# Designing a minibinder for a Bacteroidota response regulator

The target is a response regulator transcription factor from Bacteroidota, possibly a single domain of it.

Target sequence: MSIKILYVEDELSLGKIVKESLQRRGFEVLLERDGANVLPLFREENPTVCVLDVMLPNKDGFEIAEEIRAINPQVPILFLTAKTQTEDLVKGFTLGGNDYIRKPFSMEELIVRIDNVLRSASHT

Starting binder: SYLNYSLEKLIEVIDYLANKGTTVGNALAELLRDMIEDGEITERIVKDVYEAFLEKKGEGASVDEIAAYLYEVLEEARKQ

This is the structural model for those sequences.
């Protein structure tokens, strides 16, 4: 079974590089840059895991997670964030996020975190 | 071999990108390392990427600008 990642990142170069790195490790990656397009894409593609940048220009990753949870309460959600304040982390988990990664991150850390949230979801 | 000499140049680029600690730079450095391990690096890739690196660094471009440009150069070099 292939793992389909919905990856939301508005910075084009970072998004493309991360997408390629994940694809090299056997993931299928849907890169979306516009928060407004995320929910339609989620419905159409039914991804196995969501990787959401919190800082997006129009609709932040927390808003996107809330929308996803309204239609799929169980899909794993991993946040990418520069925010390290306790309130932001509590908000992310309260909105149904399963884990987070602080920017800057390594690809090794990203992959380990993806694998972890996928393992936890399969044992639910 | 020429490949060993070429990899020294590419490793210099990788080290520069990784040492600055930005997310984009780290991501490209990791991608290039993966390509080395998978045997996907050609002389064309090293030449094009290293020349572009020296050009942009000499112009005073930021690490993020360098990484973005080098990824474009990499994409183009692989089409050949």

Every structure and every verdict on binding here comes from computation, not from measurement.

## Around target Glu20

Binder Leu31, in helix 2, rests against target Glu20. What does changing Leu31 to Asn do?

The substitution is predicted to be deleterious, so the starting design remains the baseline, the best design so far. Asn31 hydrogen-bonds to target Ser21 and the Ile17 backbone, while binder Ala27 shifts from target Ile17 to Met107. The new bonds probably do not repay the cost of replacing a nonpolar side chain with an amide.

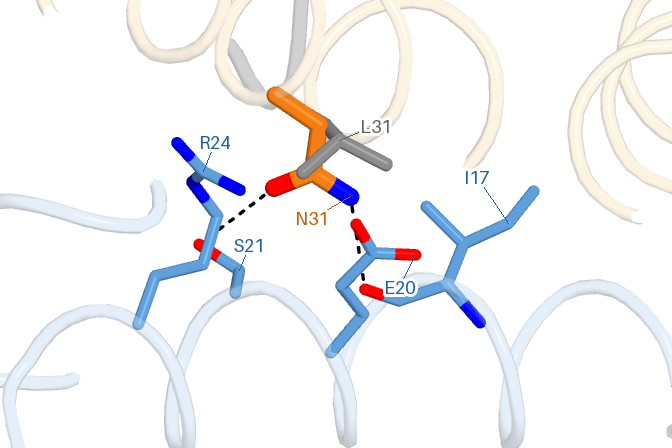
Leu31 to Asn, with the old side chain in gray, the new one in orange, and target Ile17, Glu20, Ser21 and Arg24 in blue. In every panel, a dashed line is a polar contact in that particular model; the text counts only contacts that most of the models share.

In helix 4, binder Arg78 forms a salt bridge with the same Glu20. How does Arg78 to Glu fare?

It underperforms in silico and is dropped. Glu78 puts a negative charge beside target Glu20, likely turning attraction into repulsion.

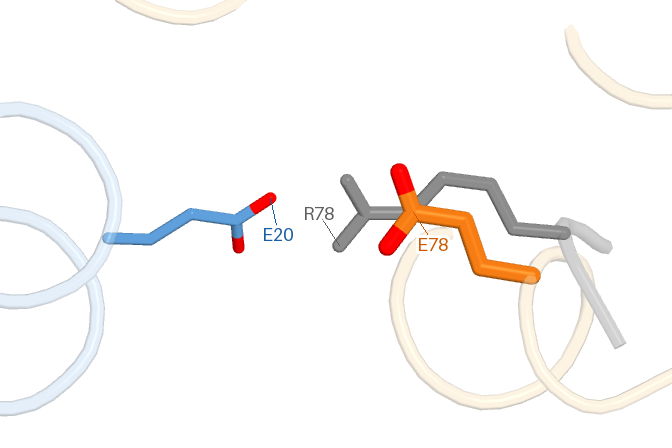
Arg78 to Glu, beside target Glu20.

## Helix 2, target Leu14 and the Phe105 loop

Binder Glu30 lies against target Met107. What follows from changing Glu30 to Ile?

The prediction is neutral, and the baseline stays. Ile30 still touches Met107, and binder Asn26 and Ala27 gain contacts nearby. Either side chain seems able to supply the packing.

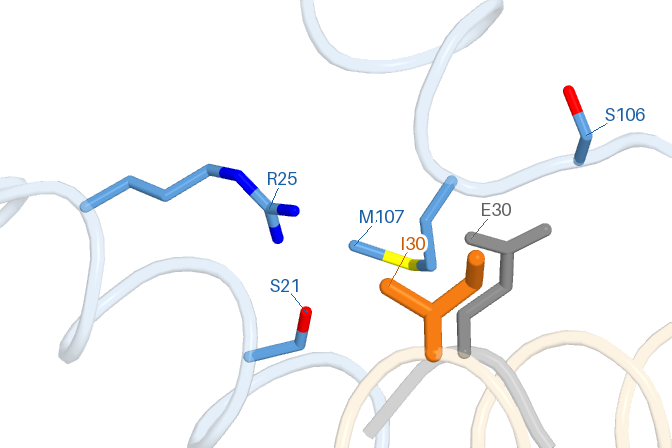
Glu30 to Ile, with target Ser21, Arg25, Ser106 and Met107.

Binder Val24 makes a nonpolar contact with target Leu14. What is the effect of Val24 to Lys?

This design outperforms the baseline in silico, and Lys24 is carried forward. It keeps the Leu14 contact, lies along target Ser13 and Ile17, hydrogen-bonds to Ser13 and forms a salt bridge with Glu11. Lysine plausibly suits this mixed surface because its carbon chain covers the nonpolar part while its charged tip reaches the polar edge.

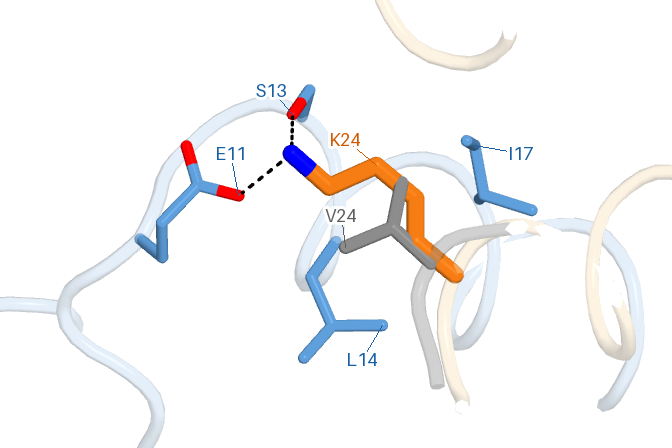
Val24 to Lys, with target Glu11, Ser13, Leu14 and Ile17.

In the new baseline, binder Asn26 hydrogen-bonds to the backbone of target Phe105. How does Asn26 to Met compare?

It is predicted to be beneficial, so Met26 joins Lys24 in the baseline. The methionine gives up that bond and spreads over target Pro104, Phe105 and Ser106. Covering this loop with a flexible nonpolar chain appears to be worth more than the amide's bond.

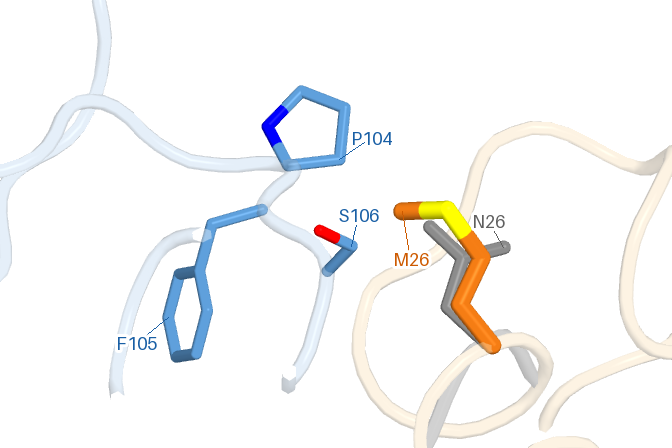
Asn26 to Met, with target Pro104, Phe105 and Ser106.

Next door, binder Ala27 touches target Met107. What happens on changing Ala27 to Tyr?

The design underperforms by a wide margin in silico, and alanine stays. Tyr27 reaches target Leu14, Val18, Phe105, Ser106 and Met107 and hydrogen-bonds to the Phe105 backbone. However, binder Thr23 loses both its bond and its packing with Phe105, and binder Met26 leaves target Ser106. The bulky ring probably gains its contacts by displacing more valuable ones.

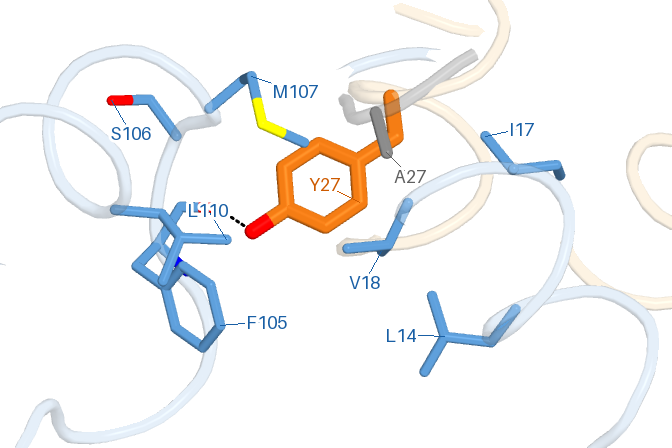
Ala27 to Tyr, among target residues including Leu14, Val18, Phe105 and Met107.

## Helix 4, facing target Lys16 and Ile17

Binder Ala67 only grazes target Ile17. What does Ala67 to Glu bring?

The round is predicted to be deleterious, leaving the baseline as it is. Glu67 finds no lasting partner on the target, and binder Asp64 now sits near target Glu11. Repulsion between these acids may contribute.

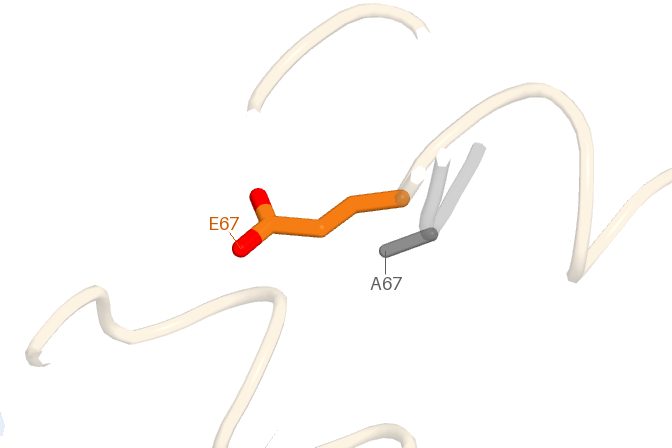
Ala67 to Glu, with no target residue near enough to be drawn.

Binder Glu75 forms a salt bridge with target Lys16. How does the design respond to Glu75 to Ile?

It performs about the same in silico, so Glu75 is retained. Ile75 hardly reaches Lys16, but binder Glu72 takes over the salt bridge, which likely cushions the loss.

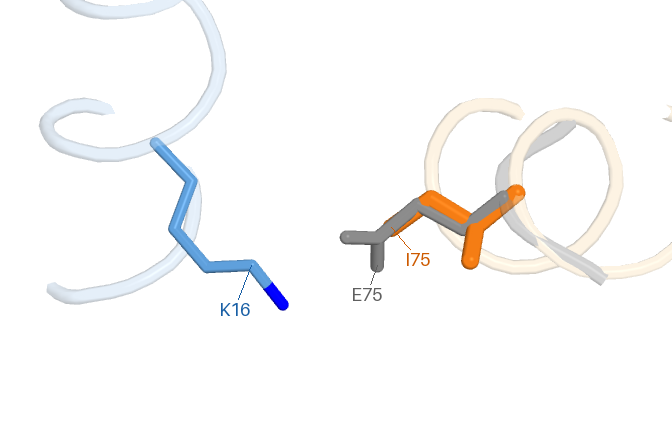
Glu75 to Ile, beside target Lys16.

## Beside target Phe105 and Met107

Binder Thr23 nestles against target Leu14 and Phe105 and hydrogen-bonds to the Phe105 backbone. What comes of Thr23 to Leu?

The substitution is predicted to be deleterious and is not kept. Leu23 touches target Leu14, Lys103, Pro104 and Phe105, but the hydrogen bond is gone, and binder Met26 loses target Pro104. Broader packing apparently cannot replace threonine's hydroxyl and compact fit.

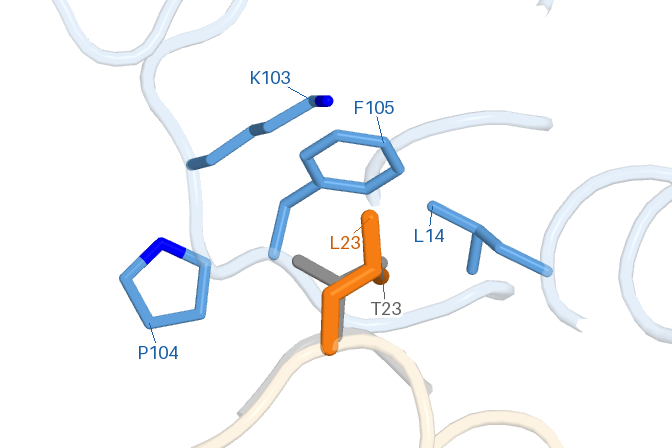
Thr23 to Leu, with target Leu14, Lys103, Pro104 and Phe105.

In the current baseline, binder Glu30 forms a salt bridge with target Arg25 as well as touching Met107. What does Glu30 to Lys do?

It is predicted to be strongly deleterious, and Glu30 stays. Lys30 lies against target Met107 and Glu108, and the salt bridge disappears. Since uncharged isoleucine is tolerated, albeit on an earlier baseline, the likely problem is a positive charge near Arg25, beyond the loss of the bridge itself.

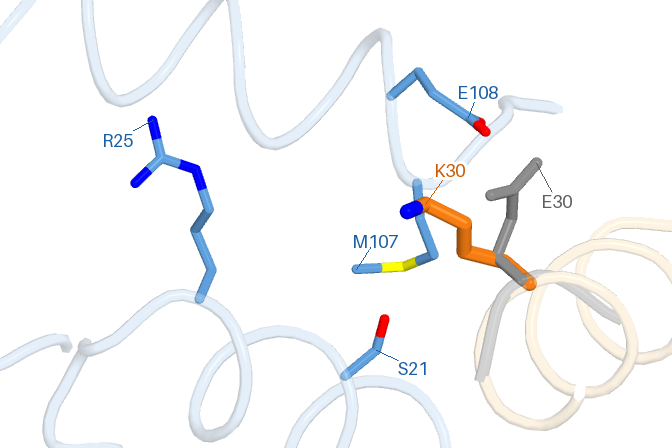
Glu30 to Lys, with target Ser21, Arg25, Met107 and Glu108.

## The charged end of helix 4

Binder Glu75 still pairs with target Lys16. What is the result of Glu75 to Gly?

This round comes out neutral in silico, and the baseline holds. Gly75 has no stable contact with the target, and binder Glu72 again pairs with Lys16. Together with the isoleucine result, this suggests that Glu75 is dispensable when a neighboring acid can step in.

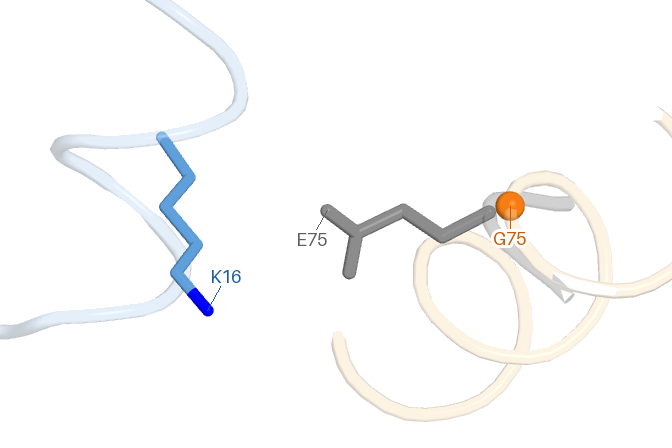
Glu75 to Gly, beside target Lys16.

Binder Arg78 pairs with target Glu20 but also sits near the like charge of target Arg24. How does Arg78 to Gln turn out?

It underperforms the baseline in silico and is set aside. Gln78 only brushes Glu20 and Arg24. With both an acidic and an uncharged replacement falling short, the salt bridge seems to outweigh any repulsion from Arg24.

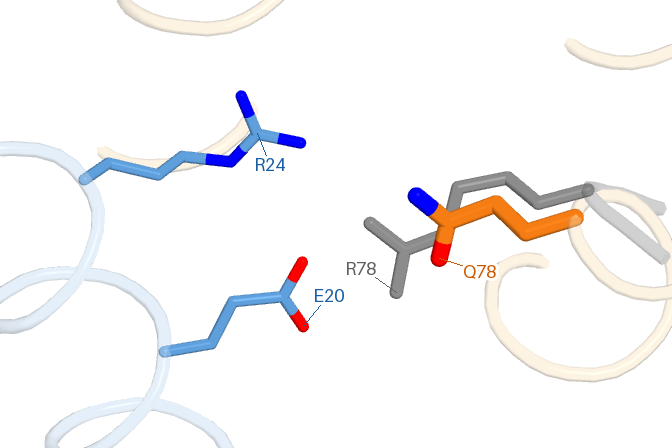
Arg78 to Gln, with target Glu20 and Arg24.

## Helix 2, from target Ile17 to Phe105

Binder Leu28 leans on target Ile17. What happens with Leu28 to Met?

The change is predicted to be neutral, so leucine remains. Met28 also touches Ile17, and a nonpolar chain of similar size presumably does the same job.

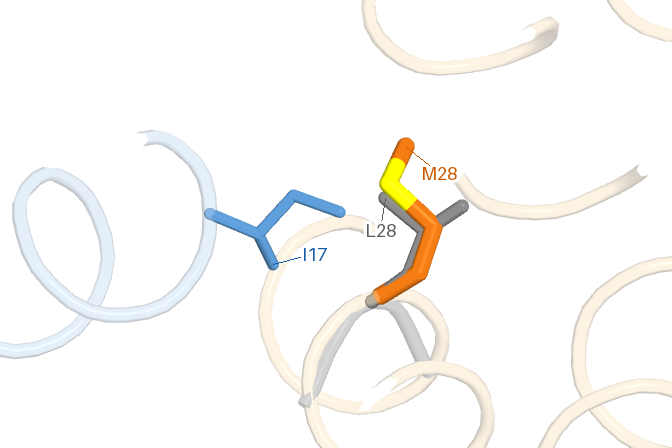
Leu28 to Met, beside target Ile17.

Starting from that same contact with target Ile17, what about Leu28 to Trp?

Tryptophan underperforms in silico and is not adopted. It too touches Ile17, so the contacts do not explain the difference. Its large, rigid ring may fit less comfortably than leucine or methionine.

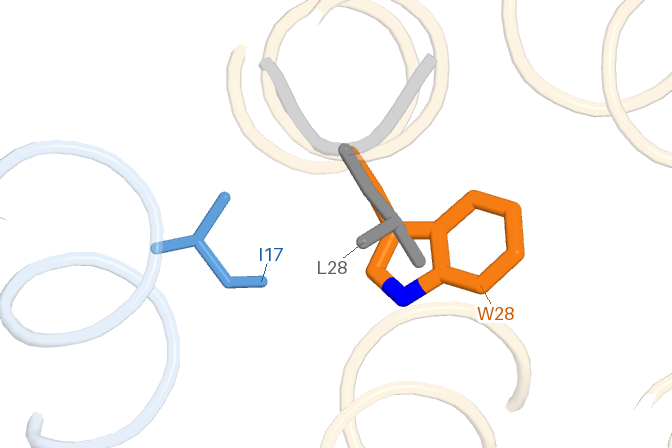
Leu28 to Trp, beside target Ile17.

Binder Ala27 still sits against target Met107. How does Ala27 to Leu fare?

It roughly matches the baseline in silico, and alanine is kept. Leu27 contacts target Phe105, Ser106 and Met107, but binder Met26, Leu28 and Leu31 each lose some packing, so gains and losses may cancel. Unlike tyrosine, leucine spares the hydrogen bond of binder Thr23, which could explain why it is tolerated.

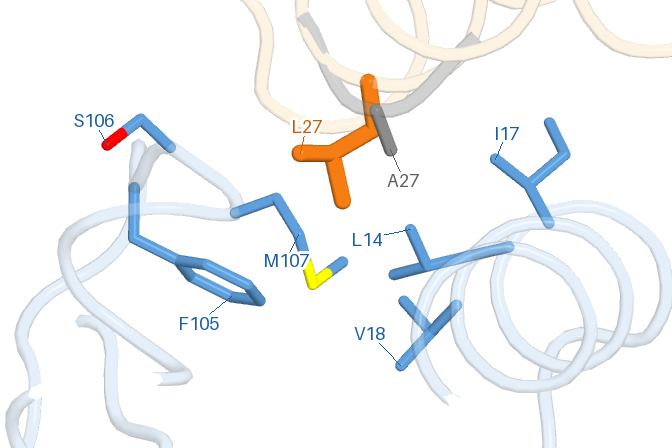
Ala27 to Leu, among target residues including Phe105, Ser106 and Met107.

Binder Thr23 retains its packing with target Leu14 and Phe105 and its bond to the Phe105 backbone. What is the effect of Thr23 to Gly?

The prediction is strongly deleterious, and the baseline is unchanged. Gly23 merely skims target Leu14 and Pro104, while binder Lys24, Met26 and Ala27 lose their contacts with target Ile17, Phe105 and Met107, respectively. Glycine probably costs more than leucine because it removes the packing along with the hydrogen bond, and it may also loosen the helix.

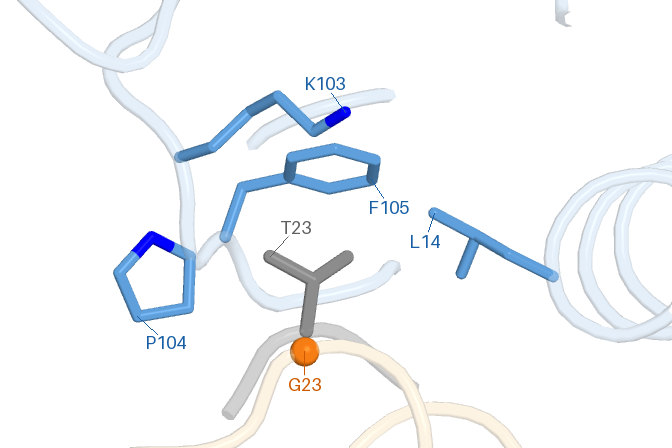
Thr23 to Gly, with target Leu14, Lys103, Pro104 and Phe105.

## The whole interface

The best design carries Val24 to Lys and Asn26 to Met, and it far outperforms the starting binder in silico, with a confidently predicted interface.

Final binder: SYLNYSLEKLIEVIDYLANKGTTKGMALAELLRDMIEDGEITERIVKDVYEAFLEKKGEGASVDEIAAYLYEVLEEARKQ

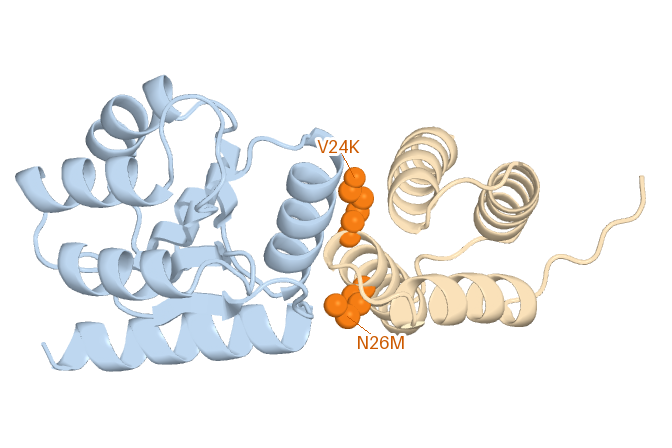
The final complex, with the target in pale blue, the binder in pale orange, and the substituted Lys24 and Met26 side chains as orange spheres.

The predictions favor a binder whose helix 2 fits closely against target Leu14 and the Phe105 loop. Binder position 23 does best with threonine, which both packs and hydrogen-bonds to the loop backbone. Position 24 favors lysine, long enough to cross target Leu14 and Ile17 and pair with Glu11, and position 26 favors methionine lying over the loop. Alanine or leucine serves at binder position 27, and leucine or methionine at 28, while leucine is preferred to asparagine at 31.

Around this center, the predictions favor complementary charges, with binder Arg78 opposite target Glu20 and an acidic or nonpolar residue at position 30, near target Arg25 and Met107. Binder Glu75 appears replaceable when Glu72 can pair with target Lys16. In the model, binder Asp34, Asp38 and Glu40 also pair with the target's Arg24 or Arg25, and binder Tyr71 contacts target Lys16, Ile17 and Glu20, though no round tests these positions.

In the binder, the predictions disfavor large aromatic rings at 27 and 28, leucine and especially glycine at 23, a positive charge at 30, an acid at 67, and loss of the positive charge at 78. Added contacts appear to help only when they outweigh the interactions they displace.